The target is the WbuC cupin domain-containing protein, a cupin fold metalloprotein from Pseudomonadota.

Target sequence: MTITRFDQIYLDTLCAQAGASPRLRQHRNVHTDYADPCQRLFNAITTRSYLVPHRHALSPRDETMLAVRGRLALVVFDETGEVVEVVPFGAQGGEGGHFDAQGCAGGSSGMNVAGPTDRPAAGVLVPAGTWHTVLALDDDAILFETKAGPFDPAAPKEPAPWAPAEGAAEAGAYFARLRALVGG

Starting binder: MLSKEELFEEIKEDFRKRFEKNGGNIEDVIKIKQKLKKKYKLSDELFAEIDDELTLVNYAFQDSYS

Predicted complex (target, then binder):
Amino acid sequence: MTITRFDQIYLDTLCAQAGASPRLRQHRNVHTDYADPCQRLFNAITTRSYLVPHRHALSPRDETMLAVRGRLALVVFDETGEVVEVVPFGAQGGEGGHFDAQGCAGGSSGMNVAGPTDRPAAGVLVPAGTWHTVLALDDDAILFETKAGPFDPAAPKEPAPWAPAEGAAEAGAYFARLRALVGG
Amino acid sequence: MLSKEELFEEIKEDFRKRFEKNGGNIEDVIKIKQKLKKKYKLSDELFAEIDDELTLVNYAFQDSYS
Repeated sequence: MTITRFDQIYLDTLCAQAGASPRLRQHRNVHTDYADPCQRLFNAITTRSYLVPHRHALSPRDETMLAVRGRLALVVFDETGEVVEVVPFGAQGGEGGHFDAQGCAGGSSGMNVAGPTDRPAAGVLVPAGTWHTVLALDDDAILFETKAGPFDPAAPKEPAPWAPAEGAAEAGAYFARLRALVGG
Repeated sequence: MLSKEELFEEIKEDFRKRFEKNGGNIEDVIKIKQKLKKKYKLSDELFAEIDDELTLVNYAFQDSYS
């Protein structure tokens, strides 16, 4: 019995696999099987990875996502496919690390960072049944994700009918619009 | 005697069942695909055909997260 370390090599290897993956993202399960009551994984996501908007309604569970590396954004949609919330989370500026009062005091008009300070949240909790996707804002972004098990492989995520499938001809333009909403 | 379509559905279901212990990780996916190629005695051509479909099944497992 040994302690498993999620060290720099572990994380760098996962990012490299994500960059080489057809979907430009790669997860790595930490749990030993789908019966584990604590399903948890790392997910390395490049900035080019289009994760189709979706929800987890067939086996509903909340999802906790924490940024391990880099910046990410959760995008939340209503039932018609309109973006209703964008939640940036992950990597923070401010090494020496304690400058909330000065470096982050000015609110930008037009878009507010969630929370009581201007610092990005460390992560998000996505309620069961929420239409959402995640975008990486840095190519080396990694999130850690957990939800209650057991995992049911016969209850897949429900892709949004108003969003193009991954790999569809329309996906590139749609993804570009999502990225524009988030980063620019 | 199974049609190609019936054979592919059987192989996909066998693939799904094998993920209950170690599903989702890329190293396990490769090993399971090779075991299925041997079990069903698939030619290289048939294996290449179903490989894309097994990849989609694997993505469905992975896509239940995030």

Every structure and outcome here is predicted, and none has been measured.

## Trial 1: Tyr59

Problem: The starting binder has no reliably modelled position on the target, so its contacts are unknown. What does mutating Tyr59 to Glu, in its third helix, do?

Solution: The predicted effect is negative, and the starting design remains the current lead. An aromatic ring gives way to a charge, but with the binder still unplaced, no contact explains the result.

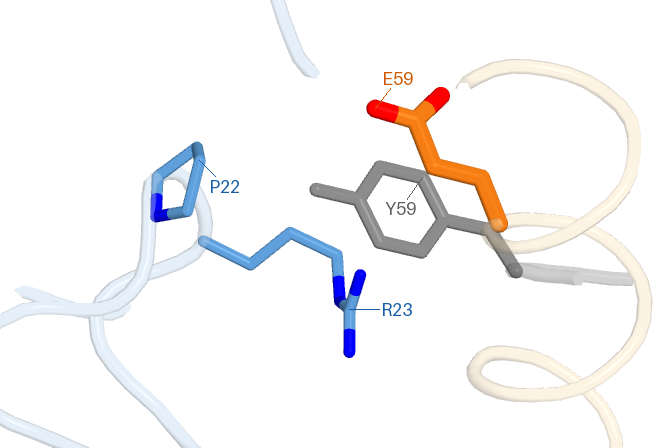
Tyr59 to Glu, with the old side chain in gray, the new one in orange, and target Pro22 and Arg23 in blue. These views use one predicted model apiece and draw its polar contacts as dashes; the text follows the consensus of the predictions, so the two can differ.

## Trial 2: Gly24 and Asn25

Problem: These binder residues lie in the loop after the first helix, with no known partners. What comes of mutating Gly24 to Tyr and Asn25 to Leu?

Solution: Together they have a negative predicted effect and are dropped. The docking stays uncertain. Bulkier, greasier side chains may not suit this loop, but neither mutation can be singled out.

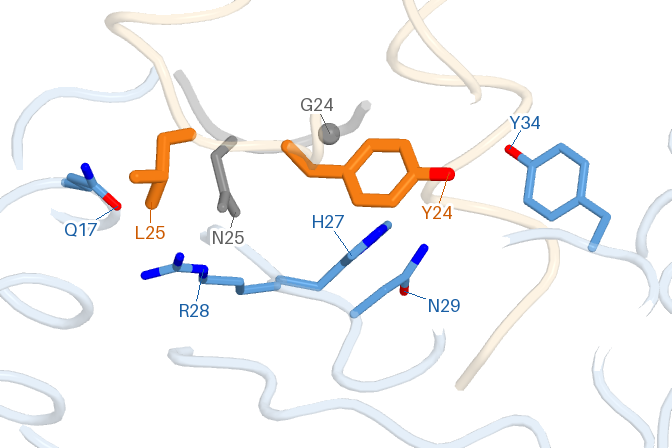
Gly24 to Tyr and Asn25 to Leu near target His27, Arg28 and Asn29, with the old binder overlaid on the new pose.

## Trial 3: Tyr59 and Asp63

Problem: Back in the binder's third helix, where contacts are still undefined, how do Tyr59 to Phe and Asp63 to Gln fare?

Solution: The predicted effect is negative, so the current lead stands. The pair removes a hydroxyl and a negative charge, and there is no trustworthy complex to show which matters.

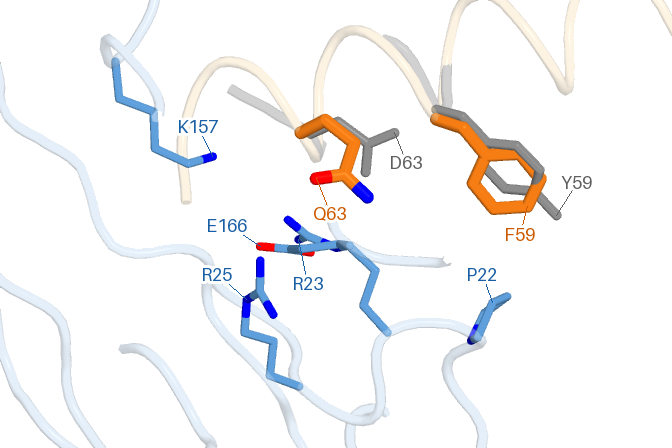
Tyr59 to Phe and Asp63 to Gln near target Arg23, Arg25 and Lys157, with the old binder overlaid on the new pose.

## Trial 4: Glu20

Problem: Glu20, in the binder's first helix, has no established target partner. What happens on mutating Glu20 to Tyr?

Solution: A large positive predicted effect makes this the current lead, and the binder now has a defined position. Tyr20 rests against target Tyr34, Ala35, Phe151 and Pro153. It hydrogen bonds to the backbones of Tyr34 and Phe151, and its own backbone pairs with that of Tyr34. This largely nonpolar patch probably suits a ring tipped with a hydroxyl much better than a charged carboxylate.

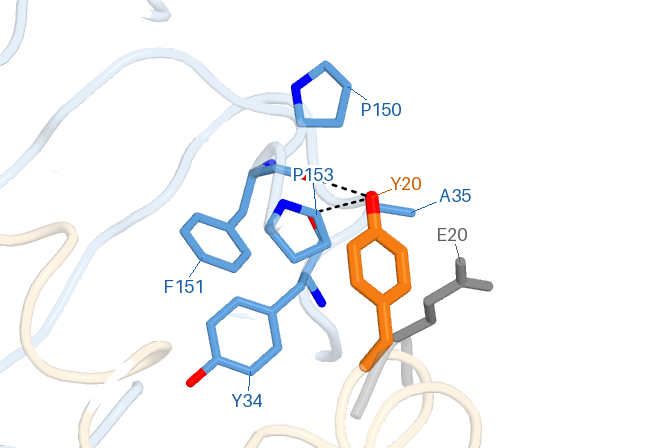
Glu20 to Tyr, with target Tyr34, Ala35, Phe151 and Pro153.

## Trial 5: Gly23 and Ser64

Problem: Gly23, in the binder's loop, hydrogen bonds through its backbone to target Asn29 and Thr32. Ser64, in the third helix, touches target Phe151 and bonds through its backbone to target Lys147. What follows from Gly23 to Pro with Ser64 to Trp?

Solution: The predicted effect is positive, and both mutations join the current lead. Trp64 keeps the Lys147 bond and lies against target Arg61, Lys147 and Phe151, while Pro23 keeps only the Asn29 bond. Binder Tyr20 loses a bond to target Tyr34, and both it and binder Phe61 leave target Pro153. The broad indole or a stiffer loop may outweigh these losses, though their contributions cannot be separated.

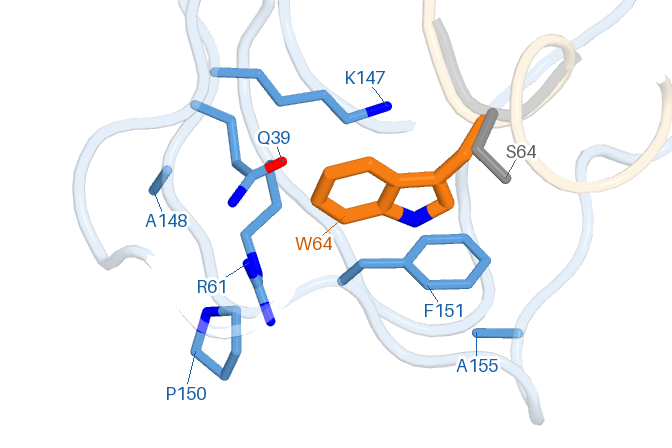
Ser64 to Trp, with target Arg61, Lys147 and Phe151.

## Trial 6: Asp63

Problem: Binder Asp63 forms salt bridges with target Arg23 and Lys157. How does the design respond to Asp63 to Leu?

Solution: The predicted effect is strongly negative, and Asp63 stays. The binder can no longer be placed with confidence. Leucine cannot pair with the two positive side chains, which suggests that the salt bridges help anchor the third helix.

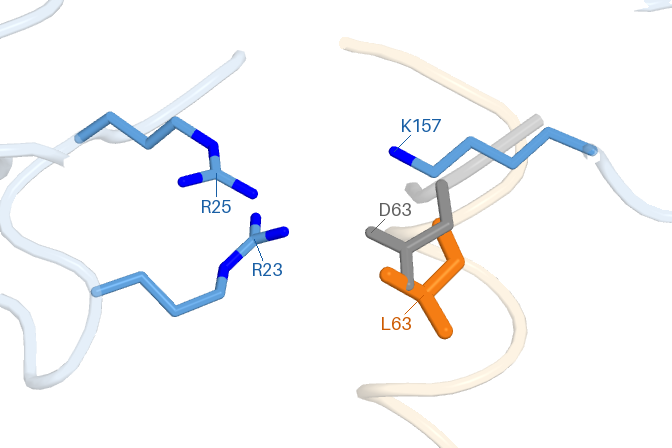
Asp63 to Leu, with target Arg23, Arg25 and Lys157.

## Trial 7: Lys21 and Phe61

Problem: Lys21, in the binder's first helix, only grazes target Asp33, while Phe61, in the third, sits against target Tyr34 and Phe151. What do Lys21 to Met and Phe61 to Val do together?

Solution: Their predicted effect is large and negative, so neither is kept. The binder shifts, with Met21 pairing its backbone with that of target Asn29 and binder Asp63 gaining a salt bridge to target Arg25. Val61 reaches only Phe151, binder Phe19 loses target Tyr34, and binder Tyr20 loses its backbone pairing with Tyr34 and its contact with target Ala35. Valine may be too small to support the aromatic cluster, although Met21 could share the blame.

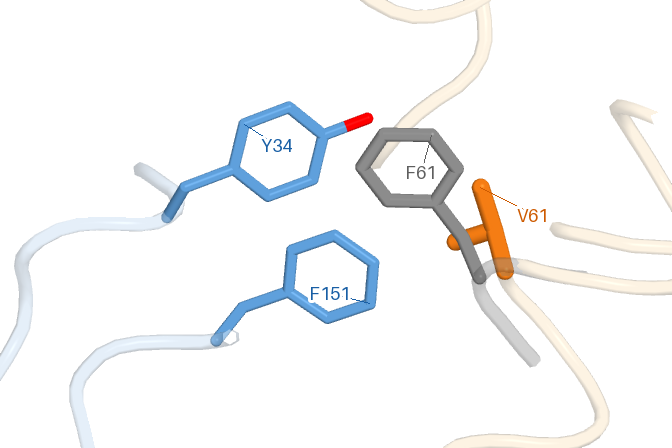
Phe61 to Val, with target Tyr34 and Phe151.

## Trial 8: Tyr65

Problem: Tyr65, in the binder's tail, nestles among target His27, His31, Tyr34, Gln39 and Leu41, hydrogen bonding to His31 and Gln39. What is the effect of Tyr65 to Leu?

Solution: The predicted effect is neutral, and the current lead keeps tyrosine. Leucine touches the same residues without those hydrogen bonds, while contacts elsewhere are both gained and lost. Filling this pocket seems to matter more than bonding within it.

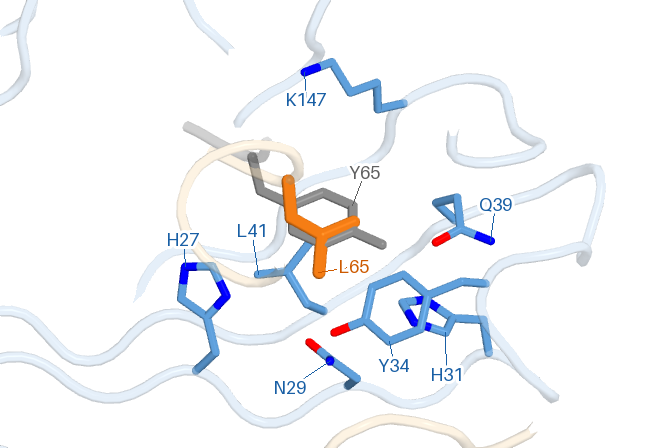
Tyr65 to Leu, with target His27, His31, Tyr34, Gln39 and Leu41.

## Trial 9: Asn22

Problem: Asn22, in the binder's loop, just brushes target Thr32, Asp33 and Tyr34. What does Asn22 to Thr change?

Solution: Thr22 enters the current lead with a positive predicted effect. Its own contacts are just as faint and do not explain the gain. Elsewhere, binder Tyr20 recovers target Pro153 and its lost bond to target Tyr34, binder Trp64 reaches target Pro150, and binder Tyr65 lies less closely against target Gln39. The branched threonine may help indirectly by shaping the loop.

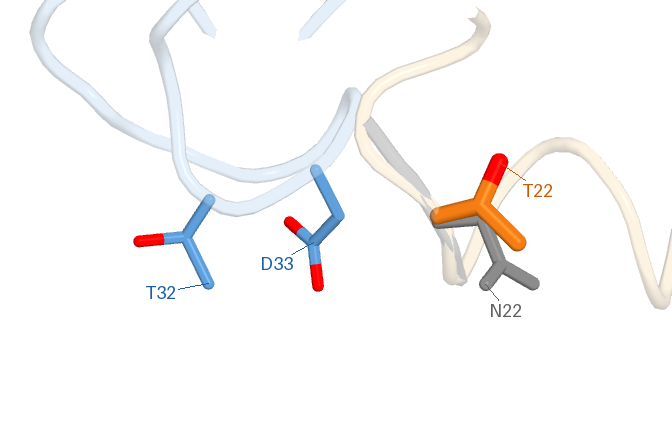
Asn22 to Thr, with target Thr32 and Asp33.

## Trial 10: Glu27

Problem: Glu27, in the binder's second helix, makes a salt bridge with target Arg28. What results from Glu27 to Asp?

Solution: The prediction is essentially unchanged, and Glu27 stays. The shorter aspartate finds no lasting partner on the target, so this salt bridge probably contributes little.

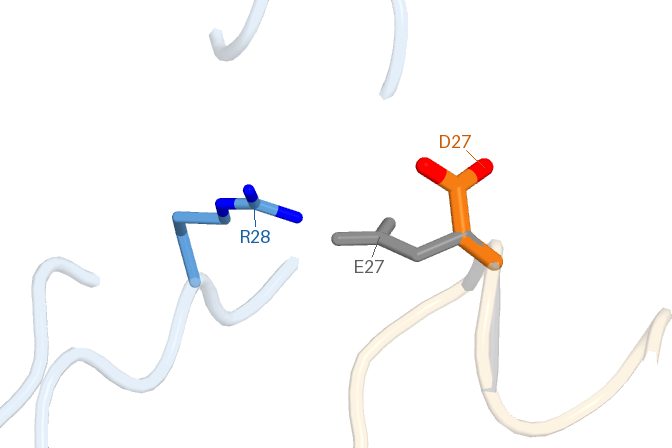
Glu27 to Asp, with target Arg28.

## Trial 11: Trp64 and Ser66

Problem: Binder Trp64 contacts target Gln39, Lys147, Pro150 and Phe151. Ser66, the binder's last residue, hydrogen bonds to target Asn43 and Glu145, and through its backbone to His54, Glu63, His132 and Glu145. How do Trp64 to Val and Ser66 to Asn fare?

Solution: The pair is rejected, with a strongly negative predicted effect. Val64 only skims the target, and Asn66 trades the whole polar network for a backbone bond to target Lys157. Losing the indole's surface, crowding the serine's site, or both could dislodge the tail.

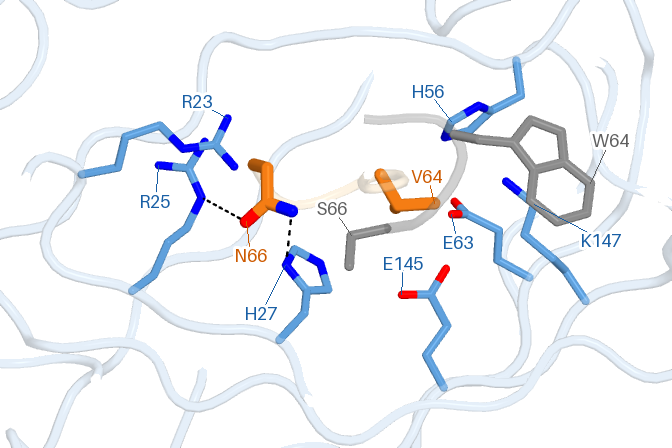
Trp64 to Val and Ser66 to Asn near target His56, Glu63, Glu145 and Lys147, with the old binder overlaid on the new pose.

## Trial 12: The hydroxyl of Tyr65

Problem: Binder Tyr65 now lies against target His27, His31, Tyr34, Leu41 and Lys147, still bonding to His31 and Gln39. What happens when Tyr65 to Phe removes its hydroxyl?

Solution: With a negligible predicted effect, the current lead holds. The ring stays in the pocket, touching Gln39 in place of Tyr34, and the backbone of binder Pro23 gains a bond to target His31. The hydroxyl appears dispensable.

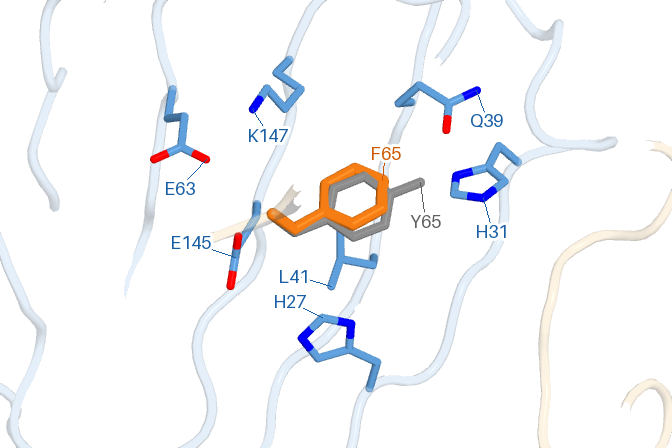
Tyr65 to Phe, with target His27, His31, Gln39, Leu41 and Lys147.

## Trial 13: Ile26 and Tyr65

Problem: Ile26, in the binder's second helix, leans on target Gln26, and binder Tyr65 fills the pocket just described. What comes of combining Ile26 to Phe with Tyr65 to Leu?

Solution: The predicted effect is neutral, and neither is adopted. Phe26 has no consistent target contact, while Leu65 again occupies the pocket. Binder Pro23, Gly24 and Ser66 gain hydrogen bonds, but Ser66 loses its backbone bonds to target Glu63, His132 and Glu145. The Gln26 contact may be minor, or the gains and losses may cancel.

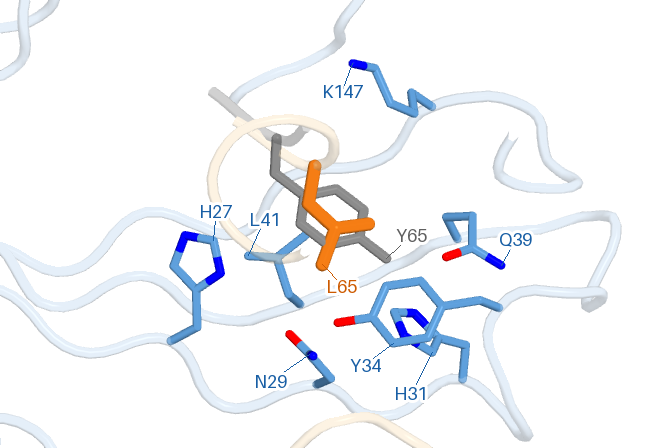
Tyr65 to Leu, with target His27, His31, Tyr34, Gln39 and Leu41.

## Trial 14: A shorter amide at Gln62

Problem: Gln62, in the binder's third helix, rests on target His27. What does Gln62 to Asn do?

Solution: It makes little predicted difference, so Gln62 remains. Asparagine keeps the His27 contact and adds hydrogen bonds to target Asn29 and Tyr34, while binder Trp64 loses target Pro150. The new bonds may do little more than replace bonds to water.

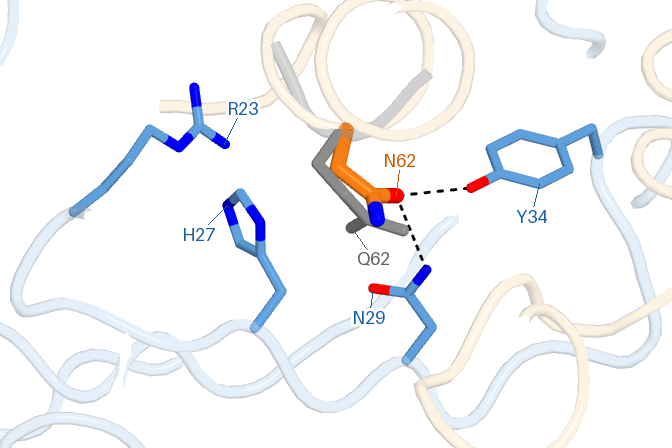
Gln62 to Asn, with target His27, Asn29 and Tyr34.

## Trial 15: A nonpolar side chain at Gln62

Problem: With binder Gln62 still against target His27, how does Gln62 to Met compare?

Solution: The predicted effect is neutral, leaving the current lead in place. Methionine also touches His27. Binder Tyr65 exchanges packing with target Lys147 for Gln39, and binder Tyr20 loses target Pro153. Position 62 seems to tolerate both polar and nonpolar side chains.

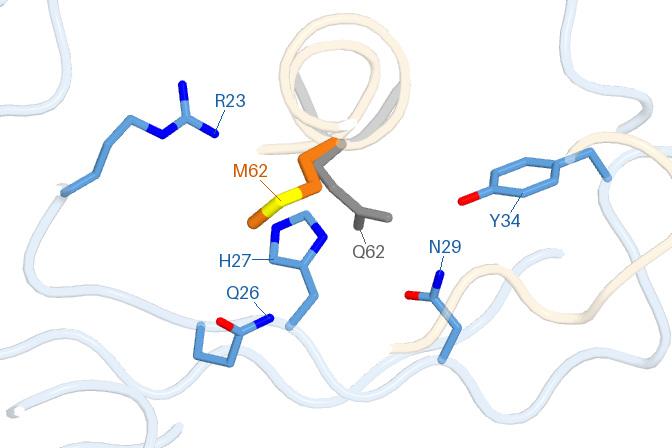
Gln62 to Met, with target Arg23, His27 and Asn29.

## What this target wants from a binder

The best design comes from trial 9 and is predicted to be far better than the start, with a confidently modelled interface. It carries Glu20 to Tyr, Asn22 to Thr, Gly23 to Pro and Ser64 to Trp.

Final binder: MLSKEELFEEIKEDFRKRFYKTPGNIEDVIKIKQKLKKKYKLSDELFAEIDDELTLVNYAFQDWYS

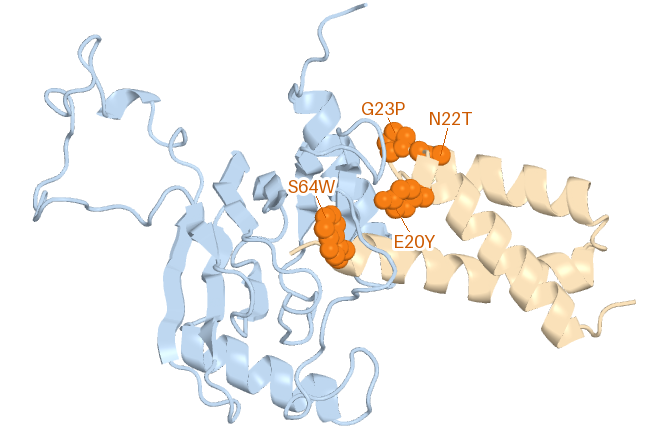
The whole final complex, with the target in pale blue, the binder in pale orange, and side chains that differ from the start as orange spheres.

The predictions favor aromatic side chains around target Tyr34 and Phe151. The clearest case is binder Tyr20, which combines ring packing with hydrogen bonds to the target backbone, and binder Phe19, Phe61 and Trp64 complete the cluster. They also favor a negative charge at binder position 63, facing target Arg23 and Lys157, and threonine at loop position 22. Binder Ser66 fits the polar site around target Asn43 and Glu145, although its support, like that for binder Pro23, Phe61 and Trp64, comes only from paired mutations.

Other binder positions look more forgiving: 65 accepts Tyr, Phe or Leu, 62 accepts Gln, Asn or Met, and 27 accepts either acid. The predictions argue against glutamate at 20, leucine at 63, and the paired changes that shrink Phe61 or Trp64 to valine.